# A helical minibinder for a Triticeae F-box associated domain

The target is an F-box associated domain-containing protein from Triticeae, possibly just one domain of it. The site is largely a face of β-strands with exposed aromatic side chains, bordered by loops. A 68-residue minibinder lies against it using helices 2 and 3.

Target: PRFDDQSTCYDRSWHAAYSFAYLPTSGLYKVVHVPCHLDRSVYDRVHVITLGEKSWRGVPAGSGARCSLGDNVVSVDGVTYWTTPEADKVMSFDLEHGRFTSIRSLPSVVLSSSKNGGSWHLGDVHGRLAIVFTQLSSAMERTEVWVMQGRTVGQIRWSC

Starting binder: PTAEEVKEAFEELFEGGSEEASRLFDLFMDFIRRRMEAEDLEEFSEEELSRMLDFLEELFESLEEEEQ

The predicted pose of the binder on its target:
């Protein structure tokens, strides 16, 4: 199949605007769309479609509705997470309760990534939200995986 | 059905489809594999597979309407 031949990892921004979720308490599948467009006047909502529904449902999110281009929108344990273009917080949307919150207590290497030449994105590690931080220097590539532990993030991985 | 059988069941739906549809299928398969790992599942029931097929078909129809 054509998608098995695809090697364009740099074009993640399009499909990173969608995330699939499963809610085991209700047995529902959902897809969440977070707009990644820079023009805020057009996009102020997160959209959700649920298995069995015929149309997307818009949820007002205000200034938090934008995701960073090139990052993933990640859903784990009934919550959808994304980064904003300012790269200073992680937004969360609780699919069961319809609540938006923001997470600003991020690892210091992530918050200072522009100063240390690093980059980061969100991921899913064994059913938990993770921040994958990478830093490429002339001598080595360095990768750290920070896994969310309630309101804290644990330091986990080194890669040489 | 196993993750491999789910993939086979949906490949005809995406064959010859748009680049967007292909990318969404990749996201779906990644989600399915992660769900199976997290829940320690080896297979889905036939009823769950039918629900997934219905969901994806409706999802792609809704995306086509937005593109038009």
């Amino acid at each position: 199949p054509r998608f098995d031949d695809q090697s364009t990892c740099y074009d993640r921004s399009w499909h990173a605007a969608y995330s699939f979720a499963y809610l085991p308490t209700s047995g529902l599948y959902k897809v969440v769309h977070v707009p990644c467009h820079l023009d805020r006047s057009v996009y102020d909502r997160v959209h959700v479609i649920t298995l069995g529904e015929k149309s997307w449902r818009g949820v007002p999110a205000g200034s938090g509705a934008r995701c960073s281009l090139g990052d993933n929108v990640v859903s784990v344990d009934g919550v959808t997470y994304w980064t904003t273009p300012e790269a200073d917080k992680v937004m969360s949307f609780d699919l069961e309760h319809g609540r938006f919150t923001s997470i600003r207590s991020l690892p210091s290497v992530v918050l200072s990534s522009s100063k240390n030449g690093g980059s980061w994105h969100l991921g899913d590690v064994h059913g938990r939200l993770a921040i994958v931080f990478t830093q490429l220097s002339s001598a080595m590539e360095r990768t750290e995986v920070w896994v969310m532990q309630g309101r804290t993030v644990g330091q986990i991985r080194w890669s040489c | 059905p196993t993750a491999e059988e789910v993939k086979e069941a949906f490949e005809e739906l995406f064959e010859g489809g748009s680049e967007e549809a292909s990318r969404l299928f990749d996201l779906f398969m990644d989600f399915i594999r992660r769900r199976m790992e997290a829940e320690d599942l080896e297979e889905f029931s036939e009823e769950e597979l039918s629900r997934m097929l219905d969901f994806l078909e409706e999802l792609f129809e809704s995306l086509e309407e937005e593109e038009q």

Structures and changes in binding all come from computer prediction, with no laboratory measurement. Each mutant is built from the current lead, the best design so far, and compared with it. Substitutions are always in the binder.

## Helix 2 and its surroundings

Q: Does L27A favor or disfavor predicted binding?

A: It favors binding, and this mutant becomes the current lead. The helix 2 leucine lies against target H15 and F20, whereas alanine meets Y18 and F20. The binder shifts, and its E20 gains a hydrogen bond to target Y18, though some contacts elsewhere go. The smaller side chain probably lets the helix settle better.

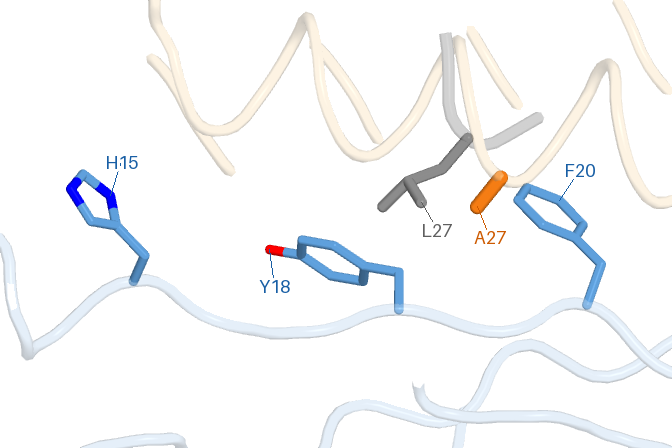
L27A near target H15, Y18 and F20, with the old side chain gray, the new one orange and target residues blue. Here and below, any dashes link polar atoms that lie close in one sampled model; the discussion ignores those that don't recur across predictions.

Q: Which way does predicted binding move with E19R, R34M and E66Y?

A: Downward. Binder E19 hydrogen-bonds to target H15, while arginine only grazes target D11. Methionine at 34 still touches target D124 but cannot keep the salt bridge or hydrogen bond. Y66, on helix 3, just brushes target Y43, and the binder shifts. Lost polar contacts may explain the decline.

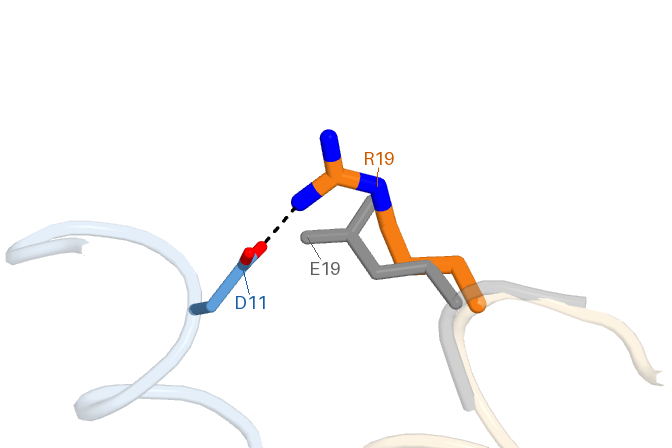
E19R near target D11, with the old binder laid onto the new pose.

Q: Is E19R alone predicted to make a weaker binder?

A: Yes, a weaker one. Arginine rests on target W14, giving up the hydrogen bond to target H15. Glutamate's ability to accept that bond probably suits this spot better.

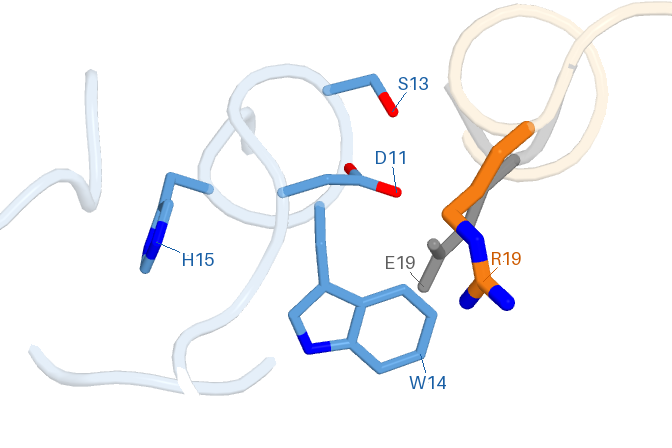
E19R near target D11, S13, W14 and H15.

Q: Do E20I, R23E and L56I improve the modelled fit to the target?

A: No, predicted binding worsens. Binder I20 cannot keep glutamate's hydrogen bond to target Y18 and meets W14 instead. Binder E23 also turns to target W14, leaving H15, while I56 on helix 3 stays on target F20. The binder shifts, and its L24 and A27 lose target Y18, a plausible cause of the decline.

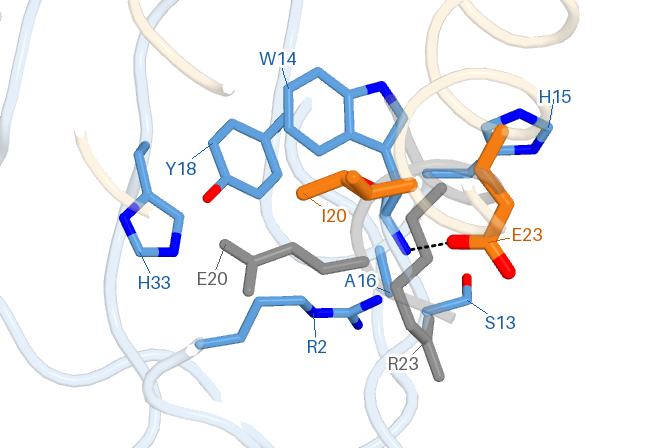
R23E and E20I near target W14, H15, Y18 and neighboring residues.

## Around target Y29

Q: True or false: with D30R, E47A and M52L, the binder is predicted to bind less well than the current lead.

A: False; it is predicted to bind better, and all three substitutions are kept. Binder positions 30 and 47 make no lasting target contact before or after. On helix 3, L52 rests on target Y29 as methionine does. The less flexible leucine may suit that ring, but the contacts do not explain the gain.

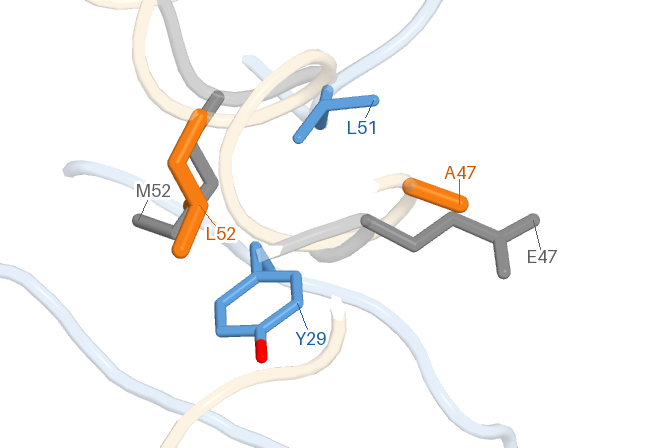
M52L and E47A, with target Y29 and L51.

Q: Is R35V expected to increase affinity?

A: No; a large decrease is expected. Binder R35, on helix 2, lies against target Y22 and Y29 and hydrogen-bonds to Y29. With valine, the model cannot place the binder reliably. Valine is short, has no side-chain hydrogen-bond donor and is less suited to helices, so it probably cannot fill arginine's role.

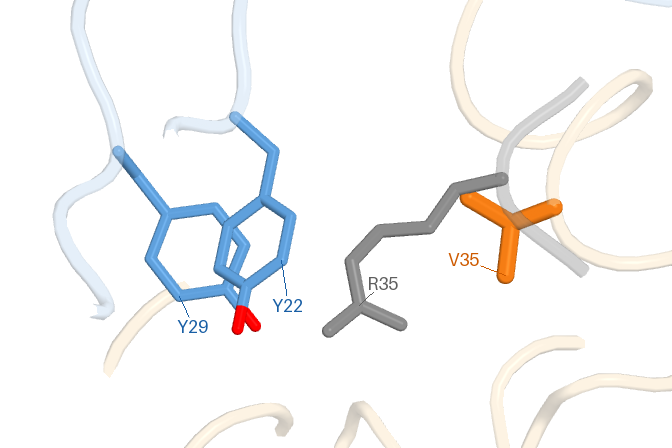
R35V near target Y22 and Y29.

## The edges of the interface

Q: Do S62Q and L63I favor or disfavor predicted binding?

A: They favor it, and both enter the current lead. Late in helix 3, serine hardly reaches target W56, whereas the longer glutamine hydrogen-bonds to W56 and to the backbone of target K54. Either residue at binder position 63 only skims target Y18. The new bonds are the likely benefit, although neither substitution is tested alone.

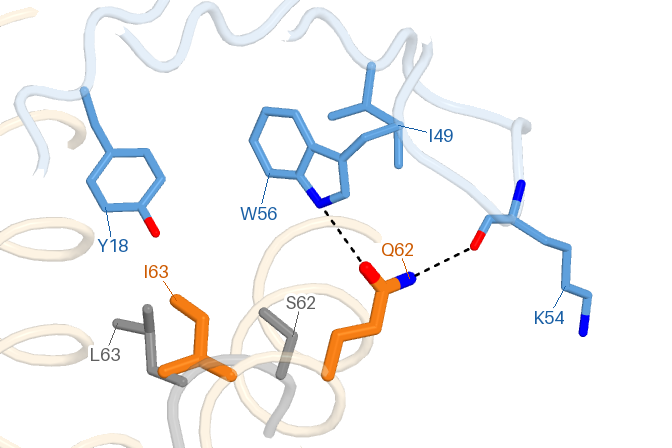
S62Q and L63I near target Y18, I49, K54 and W56.

Q: In which direction do R23L, L56I and E58M move predicted binding?

A: Upward, and all three are carried forward. Binder R23 sits near the like-charged target R12; leucine removes that pairing and lightly touches target H15, A16 and Y18. Binder I56 stays on target F20, and M58 lies against target K54, where glutamate has no lasting contact. Target R2 also gains contacts with binder E20, Q62 and E66. Less repulsion and more packing may both help.

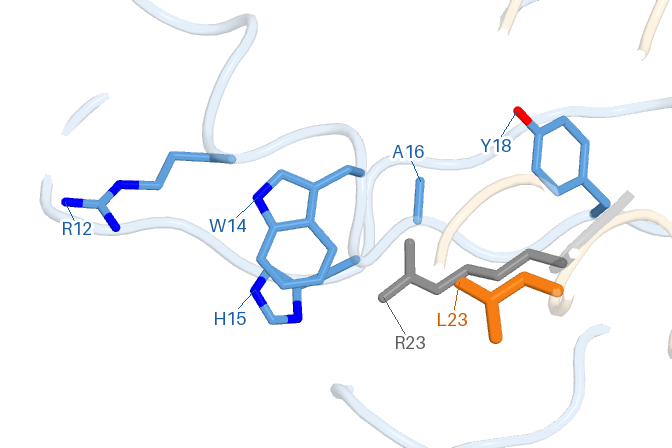
R23L near target R12, W14, H15, A16 and Y18.

Q: Would D40G weaken predicted binding?

A: No, it is about equivalent, and the current lead stays. Position 40 lies in a binder loop where neither residue holds a target contact, which probably explains the tolerance.

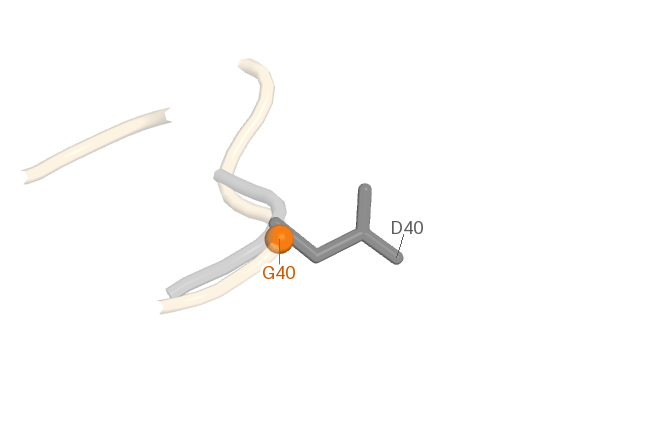
D40G, with no target residue close enough to be drawn.

Q: Do F10A, L23R and R34S improve complementarity in the model?

A: No, predicted binding is essentially unchanged, so none is kept. Binder position 10, in helix 1, has no lasting target contact either way. Binder R23 presses on target H15, A16 and Y18, which leucine only brushes, and S34 swaps packing on target D124 for a hydrogen bond. Binder Q62 loses target R2 and its bond to W56. Gains and losses may cancel.

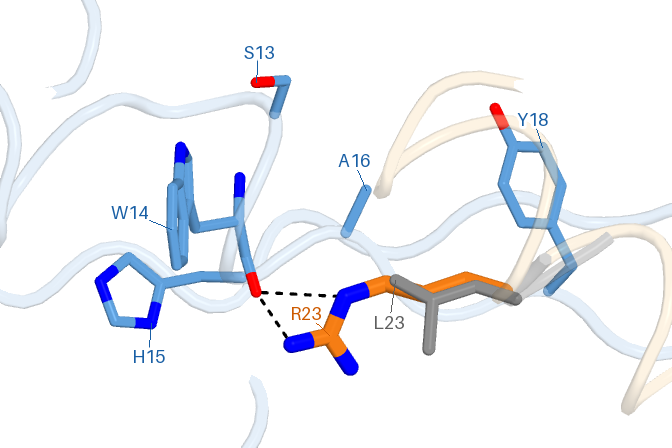
L23R near target S13, W14, H15, A16 and Y18.

## The strand face

Q: True or false: E48Y, F55Q and I63D leave the binder with lower predicted affinity than the current lead.

A: True, much lower, and no reliable binding arrangement emerges. In the current lead's helix 3, E48 hydrogen-bonds to target Y29, F55 covers target V31, I49, T50 and L51, and I63 touches target R2. Putting polar glutamine on that largely hydrophobic patch is a likely problem, though the other substitutions may contribute.

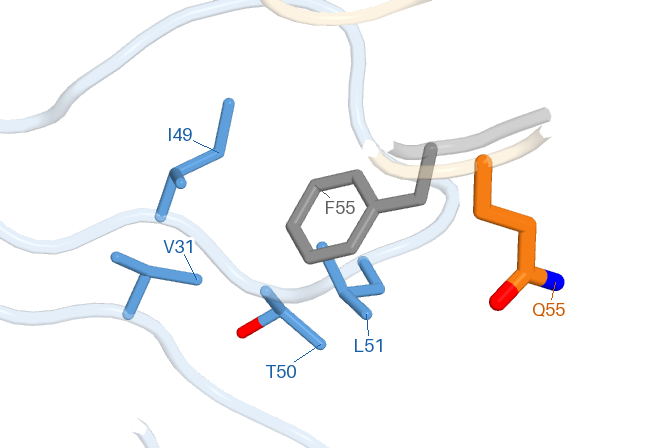
F55Q near target V31, I49, T50 and L51.

Q: Are L24F, R35F and R51V expected to raise affinity?

A: No; a steep fall is expected, with the binder's placement uncertain. In the current lead, L24 fits against target Y18 and F20, R35 hydrogen-bonds to target Y29, and R51 lies on target L51. Phenylalanine may crowd position 24 and cannot supply the bond at 35, while valine shortens the reach from 51.

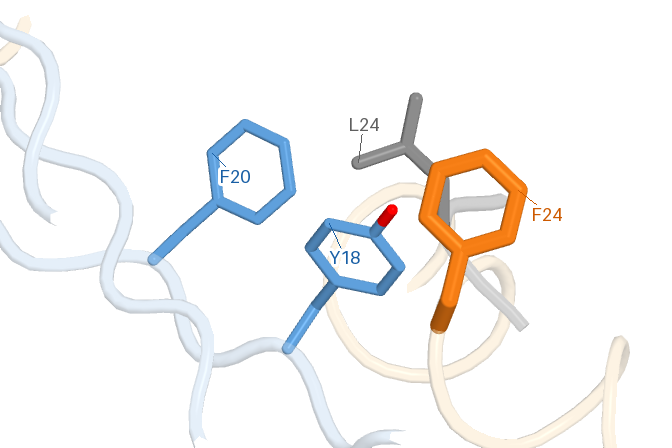
L24F near target Y18 and F20, with the mutant laid onto the earlier design's pose.

Q: Do L24D, R34K and L59P favor or disfavor binding in the prediction?

A: They strongly disfavor it, leaving no dependable model of the complex. Aspartate would put a charge where binder L24 meets target Y18 and F20. Proline would probably disrupt helix 3 where L59 contacts target I49 and W56. Lysine keeps the positive charge near target D124 and seems the mildest change.

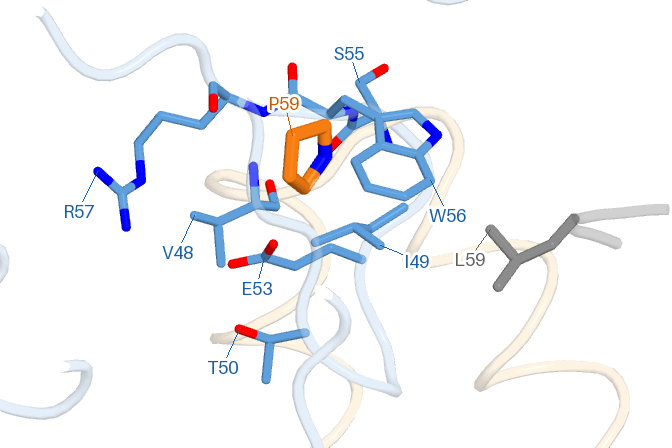
L59P near target I49, W56 and neighboring residues, with the mutant laid onto the earlier design's pose.

## Helix 2 and the target's tyrosines

Q: Which way does L23R alone move predicted binding?

A: Downward. Arginine leans on target H15 and Y18 more than leucine does, yet binder E20, Q62 and E66 each lose an interaction with target R2. Leucine may help by allowing that network to form. The level result with F10A and R34S suggests that one or both offset arginine's cost.

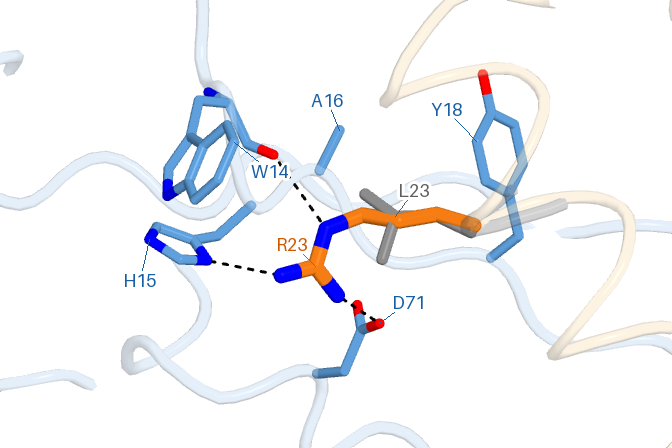
L23R near target W14, H15, A16, Y18 and D71.

Q: Are R34I, R35W and L52V predicted to give a weaker binder?

A: Yes, far weaker. Binder I34 still touches target D124, and V52 still touches target Y29. Binder W35 lies on Y29 too, but loses arginine's hydrogen bond and its contact with target Y22. Every mutant replacing R35 fares much worse, making it the main suspect, though only R35V isolates that position.

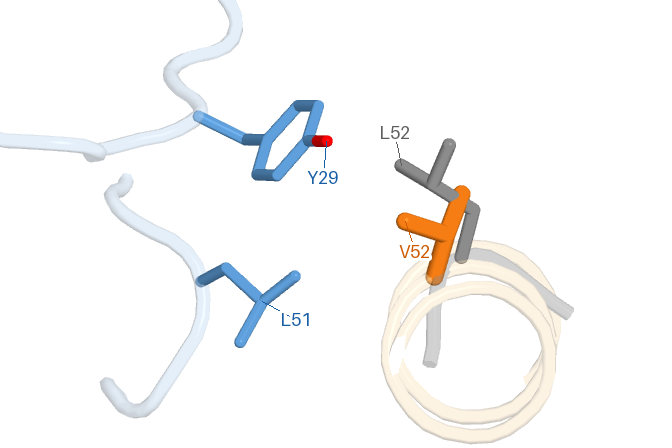
L52V near target Y29 and L51.

Q: Do E20D and L24V improve the modelled fit?

A: No, predicted binding worsens. Binder D20 still touches target Y18 but loses the hydrogen bond to it and the salt bridge with target R2. Binder V24 keeps leucine's partners, target Y18 and F20. Both side chains are one carbon shorter, and aspartate's reduced reach is the likelier cause.

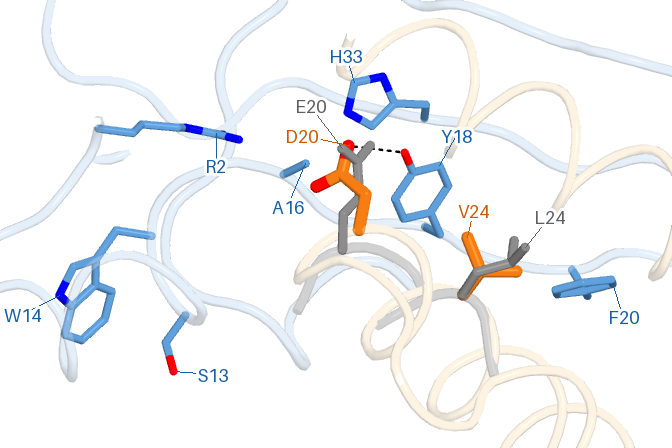
E20D and L24V near target R2, Y18, F20 and neighboring residues.

## What the target wants

The best design carries R23L, L27A, D30R, E47A, M52L, L56I, E58M, S62Q and L63I. It is predicted to bind far better than the starting binder, with a confidently modelled interface.

Final binder: PTAEEVKEAFEELFEGGSEEASLLFDAFMRFIRRRMEAEDLEEFSEAELSRLLDFIEMLFEQIEEEEQ

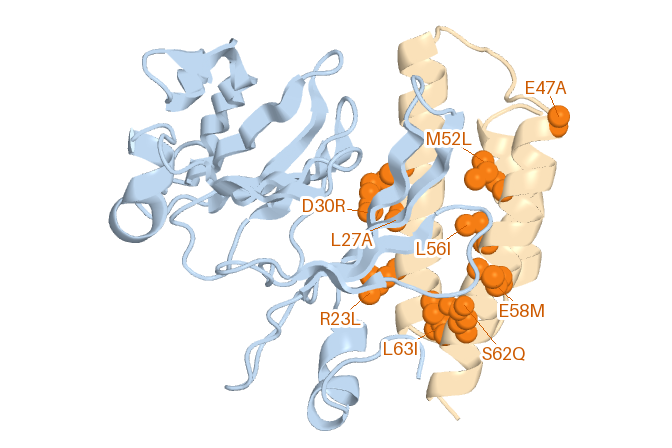
The final complex, with the target pale blue, the binder pale orange and side chains that differ from the start as orange spheres.

The predictions favor a hydrophobic center. Binder L24, F28, F31, I56 and a small A27 surround target F20, while binder F55 and L59 cover target V31, I49, L51 and W56. Binder F28 and F31 are never varied, so their role is inferred from contacts alone.

Around that center, the predictions favor long polar side chains: binder R35 and E48 at target Y29, E20 at target Y18 and R2, and Q62 at target K54 and W56. They prefer leucine to arginine at binder position 23, and glutamate to arginine at 19. The clearest thing to avoid is replacing R35. Mutants that shorten E20, put polar or charged residues at 24 or 55, or place proline in helix 3 also fare worse, though always alongside other substitutions.